Target, L-serine ammonia-lyase from Lactobacillales: MTNRYKSVFDIIGPVMVGPSSSHTAGAVAIGRAGNKLFGGVPRKVTVHYYGSFAQTHRGHGTDYAIAAGILGFDTDDLRVPNAPEIAKKRGIDIRFVEEDGPSPIDHPNTAILDMSSGTKKAQISGCSIGGGSIEIRHLVIHDRI

Starting binder, a 63-residue minibinder: QEPRYGFIAKIEKRSPDNYRATLYAYPPDSLDEDDAVKIASATVKSLDEALDKLVKFLEEAKQ

Folding the sequences together gives this model.
Amino acid sequence: MTNRYKSVFDIIGPVMVGPSSSHTAGAVAIGRAGNKLFGGVPRKVTVHYYGSFAQTHRGHGTDYAIAAGILGFDTDDLRVPNAPEIAKKRGIDIRFVEEDGPSPIDHPNTAILDMSSGTKKAQISGCSIGGGSIEIRHLVIHDRI
Amino acid sequence: QEPRYGFIAKIEKRSPDNYRATLYAYPPDSLDEDDAVKIASATVKSLDEALDKLVKFLEEAKQ
Repeated sequence: MTNRYKSVFDIIGPVMVGPSSSHTAGAVAIGRAGNKLFGGVPRKVTVHYYGSFAQTHRGHGTDYAIAAGILGFDTDDLRVPNAPEIAKKRGIDIRFVEEDGPSPIDHPNTAILDMSSGTKKAQISGCSIGGGSIEIRHLVIHDRI
Repeated sequence: QEPRYGFIAKIEKRSPDNYRATLYAYPPDSLDEDDAVKIASATVKSLDEALDKLVKFLEEAKQ
């Protein structure tokens, strides 16, 4: 007997109750942008949500989508609902923080990714602009050799 | 002394097989996105290709 799931939430995790393509597709794209711009999977990521993302991220599976993007998973991967837990098991610390103030990039669907591995640090500030489209409106990369 | 990058990157998904990657730049001492000027763009068939283009655009812009 395999222990593939333990609860209703484990079974229905990929199913986003009331999702819009903007929230899910954009969230994956932001995570994948983080992965690509960092040059791999960061050891630590703090995701700061603003606006609509901050208000709805749990109900739309935004956490799982961004984490899956950071790890490089496709949206149809059966592991997507467990992406944060998979990241932790792989030694990758992904944390999610809801921020109350206005978006630093003035957009309702804002996620800021603070990424690091050792001395390498990067930050991207991204927003989902609809239909799976995104903007990265700030990026800072410190890479020491 | 900290590096500051005055860039905005946009990825538009126009259809499942049509993505447009665009890089905008603005003055180093400006944080106003209205000052941004398009400096590079490409149309590609996937998100990964669009991200690859943006990385290349950023490398070229920093030279």

Every structure and every binding change on this page is computed, by a model that scores predicted interfaces; nothing here has been measured.

## p.Arg4Pro/p.Tyr5Asp/p.Leu31Arg

According to the prediction, the p.Arg4Pro/p.Tyr5Asp/p.Leu31Arg variant binds the target better than the starting design. All three replacements sit in binder loops, at positions with no steady contact to the target beforehand. Pro4 now rests against the target's Val140. Asp5 lies against Leu139 and its side chain hydrogen-bonds to that residue's backbone. Arg31 still reaches nothing on the target. The gain probably comes from the new contacts at the edge of the target's strand, but the three changes arrive together and can't be ranked. All three carry forward into the working design.

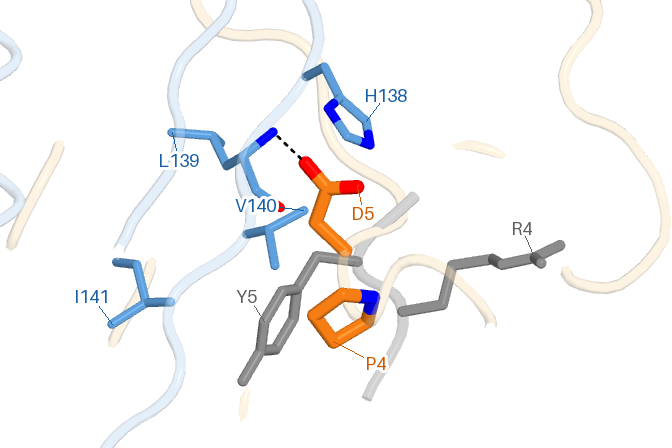
Close-up of p.Arg4Pro and p.Tyr5Asp, old side chains gray and new ones orange, with the target's His138, Leu139, Val140 and Ile141 in blue. These views use one predicted model apiece and draw its polar contacts as dashes; the text counts only contacts that most of the models share.

## p.Lys13Leu

The p.Lys13Leu change is predicted to hurt binding, so the working design keeps its lysine. Lys13 is on the binder's first strand, where it lies against the target's Gly132 and its backbone hydrogen-bonds to Ser133. Leu13 keeps both contacts, so the position itself doesn't account for the drop. The differences lie elsewhere: the binder's Lys10 gains a salt bridge with the target's Glu135, but the binder's Glu33 comes near that same acid, and Asp5 no longer rests against Leu139. The repulsion between the two acids may be part of the cost.

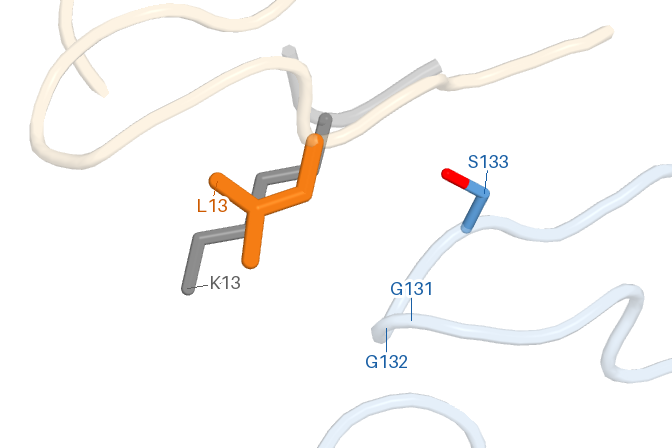
Close-up of p.Lys13Leu with the target's Gly131, Gly132 and Ser133.

## p.Leu51Arg/p.Asp52Tyr

With p.Leu51Arg/p.Asp52Tyr in place, the binder is predicted to underperform the working design by a wide margin, and neither replacement is kept. Both residues sit on the binder's helix, facing a helix of the target. Leu51 covers the target's Arg32, Ala33 and Lys36, while Asp52 forms a salt bridge with Lys36. In the mutant, Arg51 hydrogen-bonds to the backbone of Leu37, Tyr52 has no steady contact, and the binder docks differently. A likely reason is charge: the pair adds a positive residue and removes a negative one opposite a basic surface. This mutant can't say which replacement matters more.

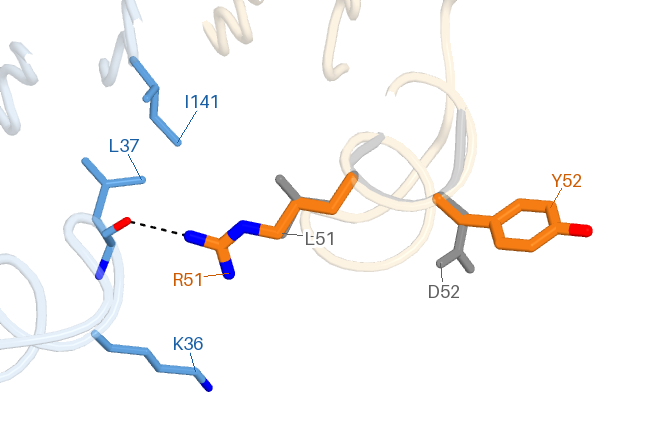
Close-up of p.Leu51Arg and p.Asp52Tyr, the old binder laid onto the new pose, with the target's Lys36, Leu37 and Ile141.

## p.Leu47His

According to the prediction, the p.Leu47His variant binds the target far worse than the working design, which therefore keeps Leu47. This leucine is on the binder's helix and lies against the target's Ala29 and the side of Arg32. The model can't place the histidine mutant with any confidence, so there are no new contacts to compare. Histidine is more polar than leucine, which may suit this greasy contact poorly.

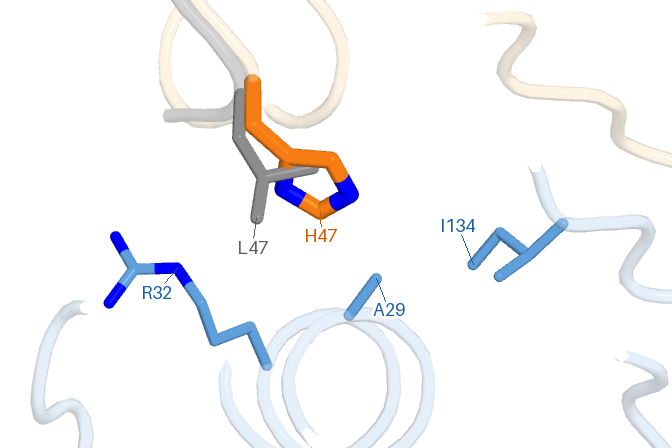
Close-up of p.Leu47His with the target's Ala29, Arg32 and Ile134.

## p.Ala9Trp/p.Leu51Lys

The p.Ala9Trp/p.Leu51Lys change is predicted to hurt binding severely, and both replacements are dropped. Ala9 is on the binder's first strand and pairs with the target's Ile136 through backbone hydrogen bonding. Leu51, on the helix, covers Arg32, Ala33 and Lys36. Once again the model offers no trustworthy placement for the mutant, so the fate of these contacts is unknown. Tryptophan is far bulkier than alanine, and Lys51 brings a positive charge towards two others; either could be responsible.

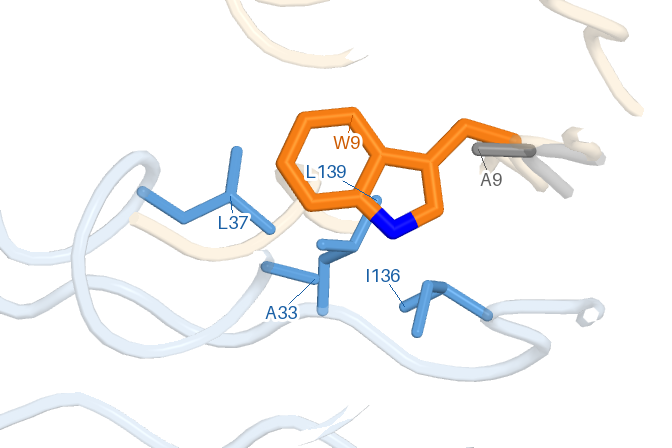
Close-up of p.Ala9Trp, the mutant laid onto the earlier design's pose, with the target's Ala33, Leu37, Ile136 and Leu139.

## p.Leu47Val

With p.Leu47Val in place, the binder is predicted to fall far behind the working design, and Leu47 stays. The replacement is still hydrophobic, only smaller, yet Val47 has no steady contact where Leu47 rested against the target's Ala29 and Arg32. The whole binder shifts. Asp5 loses its contact with Leu139, and Asp48 loses a salt bridge with Lys36. The likely reason is size: valine seems too short to fill this spot.

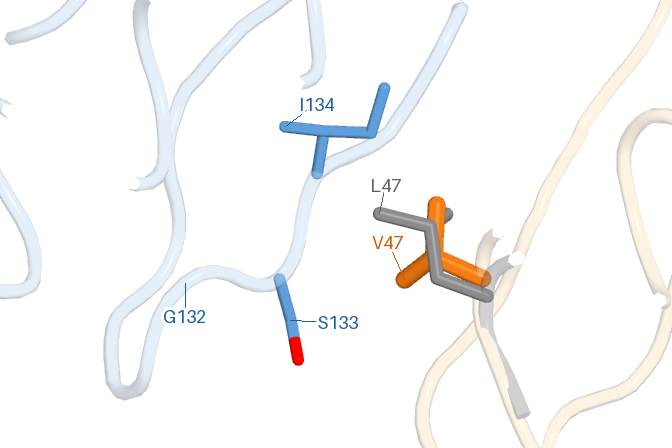
Close-up of p.Leu47Val, the old binder laid onto the new pose, with the target's Gly132, Ser133 and Ile134.

## p.Tyr19Trp/p.Glu33Pro

According to the prediction, the p.Tyr19Trp/p.Glu33Pro variant binds the target better than the working design, and both replacements carry forward. Residue 19 is on the binder's second strand, where the tyrosine has no steady contact; Trp19 only grazes the target's Gly132. Residue 33 is in a loop. There, Glu33 forms a salt bridge with the target's Arg137, and Pro33 has no steady contact at all. On contacts alone this looks like a loss, so they don't explain the improvement, and the two changes can't be separated.

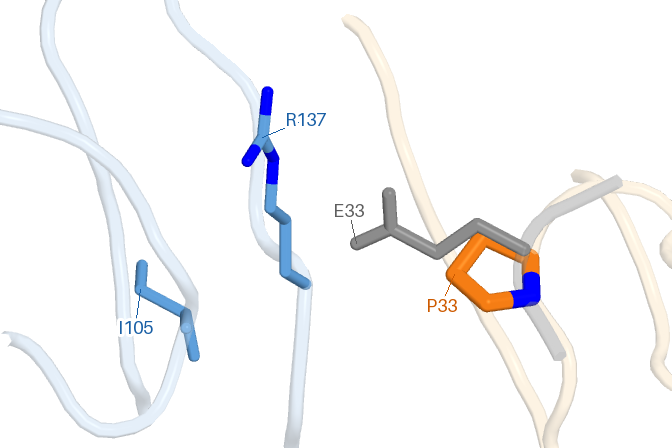
Close-up of p.Glu33Pro with the target's Ile105 and Arg137.

## p.Lys10Arg

The p.Lys10Arg change is predicted to be neutral for binding, and the working design keeps its lysine. Lys10 is on the binder's first strand, lying against the target's Ile129 and Glu135. Arg10 holds the same two contacts and adds a salt bridge with Glu135. Both side chains are long and positively charged, which probably makes them interchangeable beside this acid; the added salt bridge brings no visible gain.

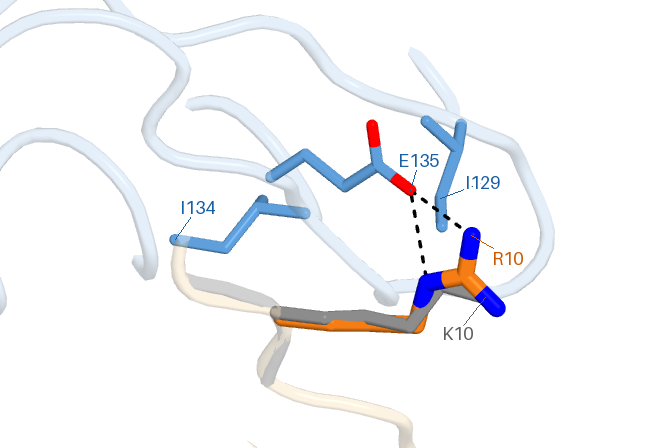
Close-up of p.Lys10Arg with the target's Ile129, Ile134 and Glu135.

## p.Lys10Trp

With p.Lys10Trp in place, the binder is predicted to underperform the working design by a large margin, so Lys10 remains. Trp10 still lies against the target's Ile129 and Glu135, and the neighboring Ile8 now touches Glu135 as well. The contact list is therefore no shorter than before. What goes missing is the positive charge next to Glu135, and that is the likeliest reason for the drop, since arginine at the same position costs nothing.

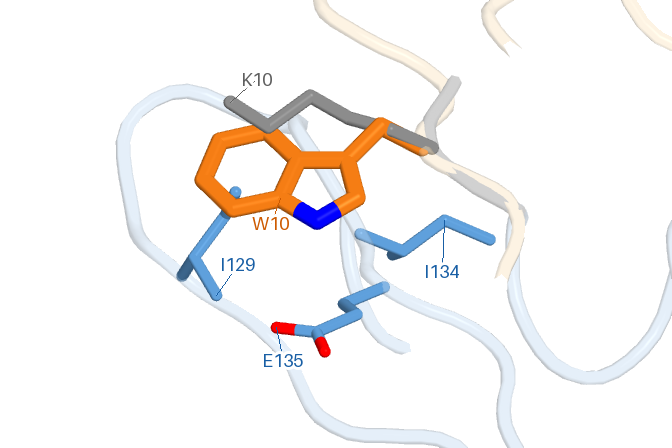
Close-up of p.Lys10Trp with the target's Ile129, Ile134 and Glu135.

## p.Ile8Met

According to the prediction, the p.Ile8Met variant binds the target better than the working design, and Met8 carries forward. Residue 8 is on the binder's first strand, where the isoleucine only brushes the target's Ile136 and Arg137. Met8 rests firmly against Arg137. Two binder loops join in: the side chain of Tyr26 hydrogen-bonds to the backbone of Arg137, and Pro33 now lies against the same residue. This is a single replacement, so the gain is its own. Methionine's longer, unbranched side chain may simply cover more of the arginine.

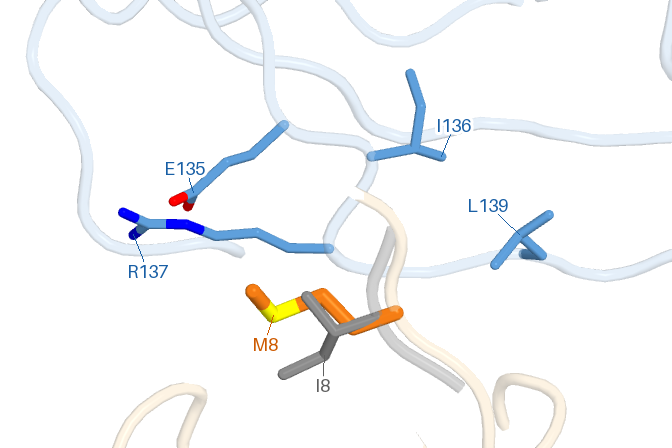
Close-up of p.Ile8Met with the target's Glu135, Ile136, Arg137 and Leu139.

## p.Phe7Tyr/p.Lys10Arg/p.Asn18Val

The p.Phe7Tyr/p.Lys10Arg/p.Asn18Val change is predicted to be neutral for binding, and none of the three is adopted. Phe7, on the binder's first strand, makes only light contact with the target's Arg137 and Leu139, and Tyr7 does the same. Lys10 in the working design now has a salt bridge with Glu135, and Arg10 keeps it, along with the contact to Ile129. Residue 18, on the second strand, is clear of the target either way. With the contacts unchanged, an even result is what one would expect.

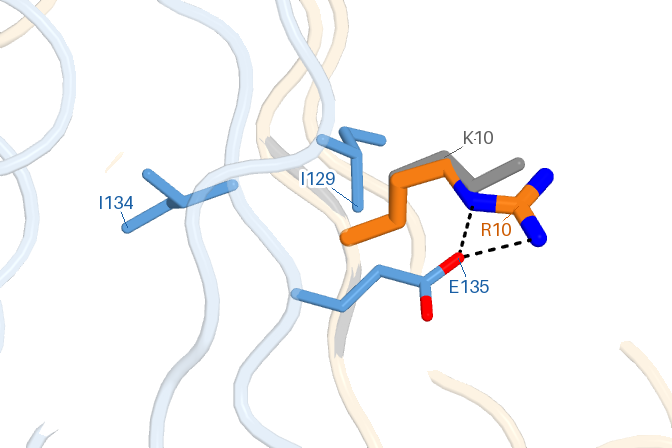
Close-up of p.Lys10Arg, from the triple mutant, with the target's Ile129, Ile134 and Glu135.

## p.Lys10Arg, alone on the Met8 background

With p.Lys10Arg in place, the binder is predicted to match the working design, which keeps Lys10. The arginine repeats the lysine's contacts: it lies against the target's Ile129 and Glu135 and forms the salt bridge with Glu135. Elsewhere, the binder's Leu54 picks up a contact with the target's Leu37, with no visible benefit. As before, the shared positive charge probably explains why the swap makes so little difference.

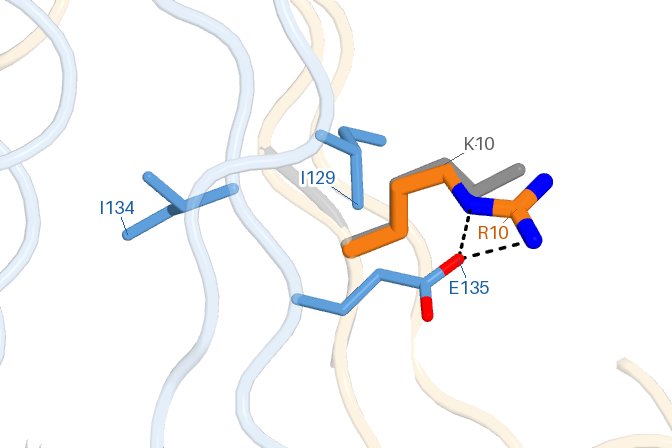
Close-up of p.Lys10Arg on the Met8 background, with the target's Ile129, Ile134 and Glu135.

## p.Phe7Trp

According to the prediction, the p.Phe7Trp variant binds the target no differently from the working design, so Phe7 stays. The phenylalanine makes light contact with the target's Arg137 and Leu139. Trp7 touches the same two residues just as lightly and adds a similar brush with Ile136. The larger aromatic ring gains little real contact, which probably explains the even result.

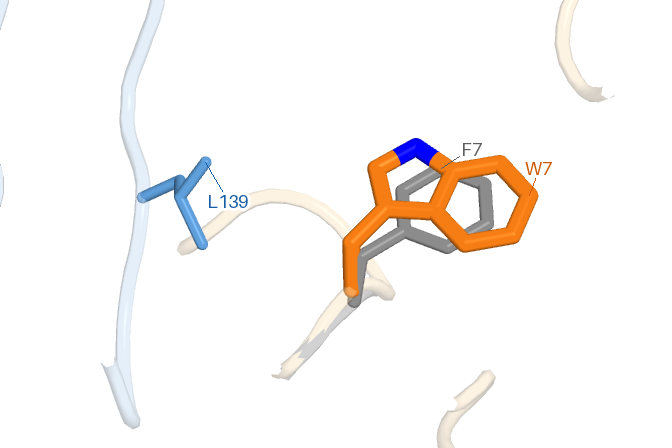
Close-up of p.Phe7Trp with the target's Leu139.

## p.Lys10Arg/p.Lys53Arg

The p.Lys10Arg/p.Lys53Arg change is predicted to be neutral for binding, and both lysines are retained. Arg10 again keeps the contacts with the target's Ile129 and Glu135, salt bridge included. Residue 53 is on the binder's helix and has no steady contact with the target as lysine or as arginine. Both replacements preserve charge, and nothing at the interface changes.

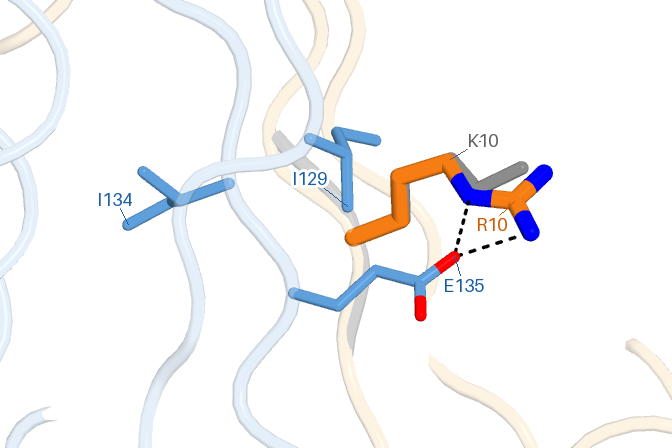
Close-up of p.Lys10Arg, from the double mutant, with the target's Ile129, Ile134 and Glu135.

## p.Leu51Arg

With p.Leu51Arg in place, the binder is predicted to underperform the working design badly, and Leu51 stays. On the binder's helix, Leu51 covers the target's Arg32, Ala33 and Lys36. Arg51 instead ends up against the target's Phe9, in a pose unlike the original. A positive charge facing Arg32 and Lys36 is probably repelled. Here the replacement is tested alone, so it is enough by itself to cause a large predicted loss, whatever p.Asp52Tyr added in the earlier pair.

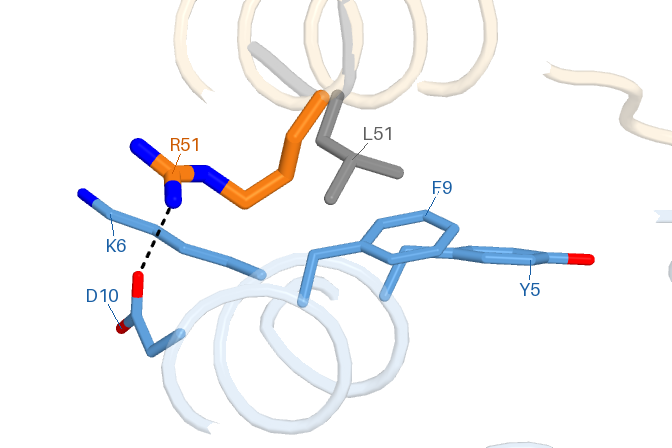
Close-up of p.Leu51Arg, the old binder laid onto the new pose, with the target's Tyr5, Lys6, Phe9 and Asp10.

## p.Glu59Asp

According to the prediction, the p.Glu59Asp variant binds the target no differently from the working design, and Glu59 is kept. This residue is near the end of the binder's helix and has no steady contact with the target in either form. The side chain of the binder's Lys62 gains a hydrogen bond to the backbone of Ile141, but that doesn't shift the overall result. The replacement keeps the negative charge and lies away from the interface, so a small effect is unsurprising.

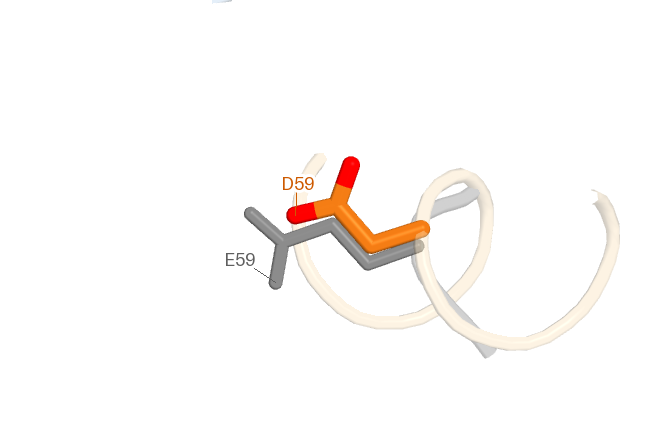
Close-up of p.Glu59Asp; no target residue is close enough to be drawn.

## p.Glu2Asn/p.Ala9Met/p.Leu47Phe

The p.Glu2Asn/p.Ala9Met/p.Leu47Phe change is predicted to be neutral for binding, and the working design takes none of it. In the first loop, Glu2 hydrogen-bonds to the target's His142; Asn2 merely lies against it. Met9 keeps the backbone pairing with Ile136 and adds contact with Leu37. Phe47 holds on to Ala29 and Arg32 and reaches Ile134. Against this, Ile11 loses its contact with Ile134, and Asp48 loses its salt bridge with Lys36 and comes near the target's Asp74. Gains and losses may cancel, though the individual effects can't be separated.

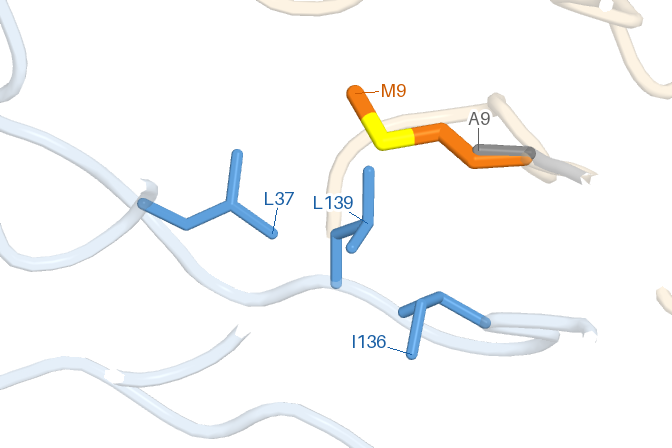
Close-up of p.Ala9Met with the target's Leu37, Ile136 and Leu139.

## p.Lys10Arg/p.Asp52Glu

With p.Lys10Arg/p.Asp52Glu in place, the binder is predicted to match the working design, and neither replacement is adopted. Arg10 keeps its contacts with Ile129 and Glu135. On the helix, Glu52 preserves the salt bridge that Asp52 makes with the target's Lys36 and also lies against that lysine. Each swap retains its charge, which is probably why the result holds steady.

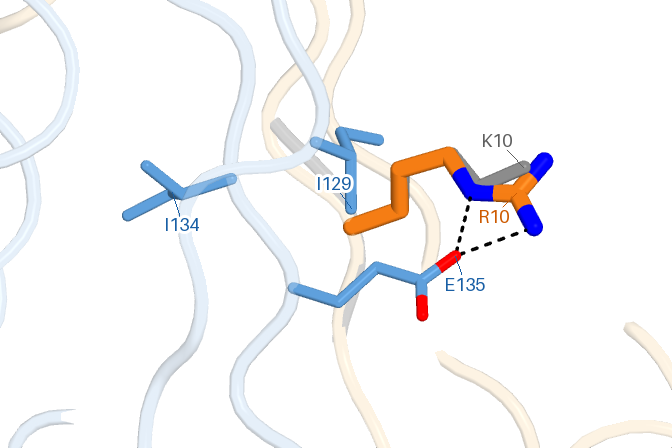
Close-up of p.Lys10Arg, from the double mutant, with the target's Ile129, Ile134 and Glu135.

## Final design

The best design is the working design with p.Arg4Pro, p.Tyr5Asp, p.Ile8Met, p.Tyr19Trp, p.Leu31Arg and p.Glu33Pro. It is predicted to bind far better than the starting binder, through an interface the model places with confidence.

Final binder: QEPPDGFMAKIEKRSPDNWRATLYAYPPDSRDPDDAVKIASATVKSLDEALDKLVKFLEEAKQ

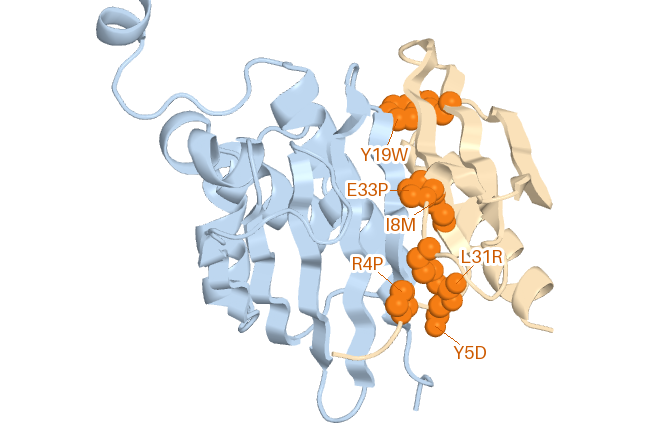
The whole final complex, target pale blue and binder pale orange, with the side chains that differ from the start as orange spheres.

## What this target wants from a binder

The predictions favor a binder that uses two surfaces at once: a strand alongside the target's Ser133 to Leu139, and a helix against the target's helix from Ala29 to Lys36.

On the helix, position 47 needs a sizeable hydrophobic side chain. Leucine serves, valine and histidine are both predicted to cost a great deal, and phenylalanine is tolerated, at least alongside two other changes. Position 51 also favors leucine. Arginine there is strongly unfavorable by itself, and lysine appears only in a pair that fails, so positive charge facing Arg32 and Lys36 is best avoided. Position 52 suits an acid, aspartate or glutamate, opposite Lys36; tyrosine was tried only together with p.Leu51Arg, so its own cost is unknown.

On the strand, position 10 wants a long, positively charged side chain beside Glu135. Lysine and arginine are equivalent in the predictions, and tryptophan is much worse. Position 8 favors methionine over isoleucine, against Arg137. Position 13 is better as lysine than leucine, for reasons the contacts leave unclear. Position 9 pairs through its backbone and accepts methionine in a neutral triple mutant; tryptophan is a doubtful choice, seen only in a failing pair. Position 7 takes any of the three large aromatics equally well.

In the loops, proline at 4 and aspartate at 5 add contacts near Leu139 and Val140, and proline at 33 accompanies a gain, but all of these came in groups, so their separate worth is unproven. Swaps that preserve charge away from the target, as at positions 53 and 59, are predicted to change little.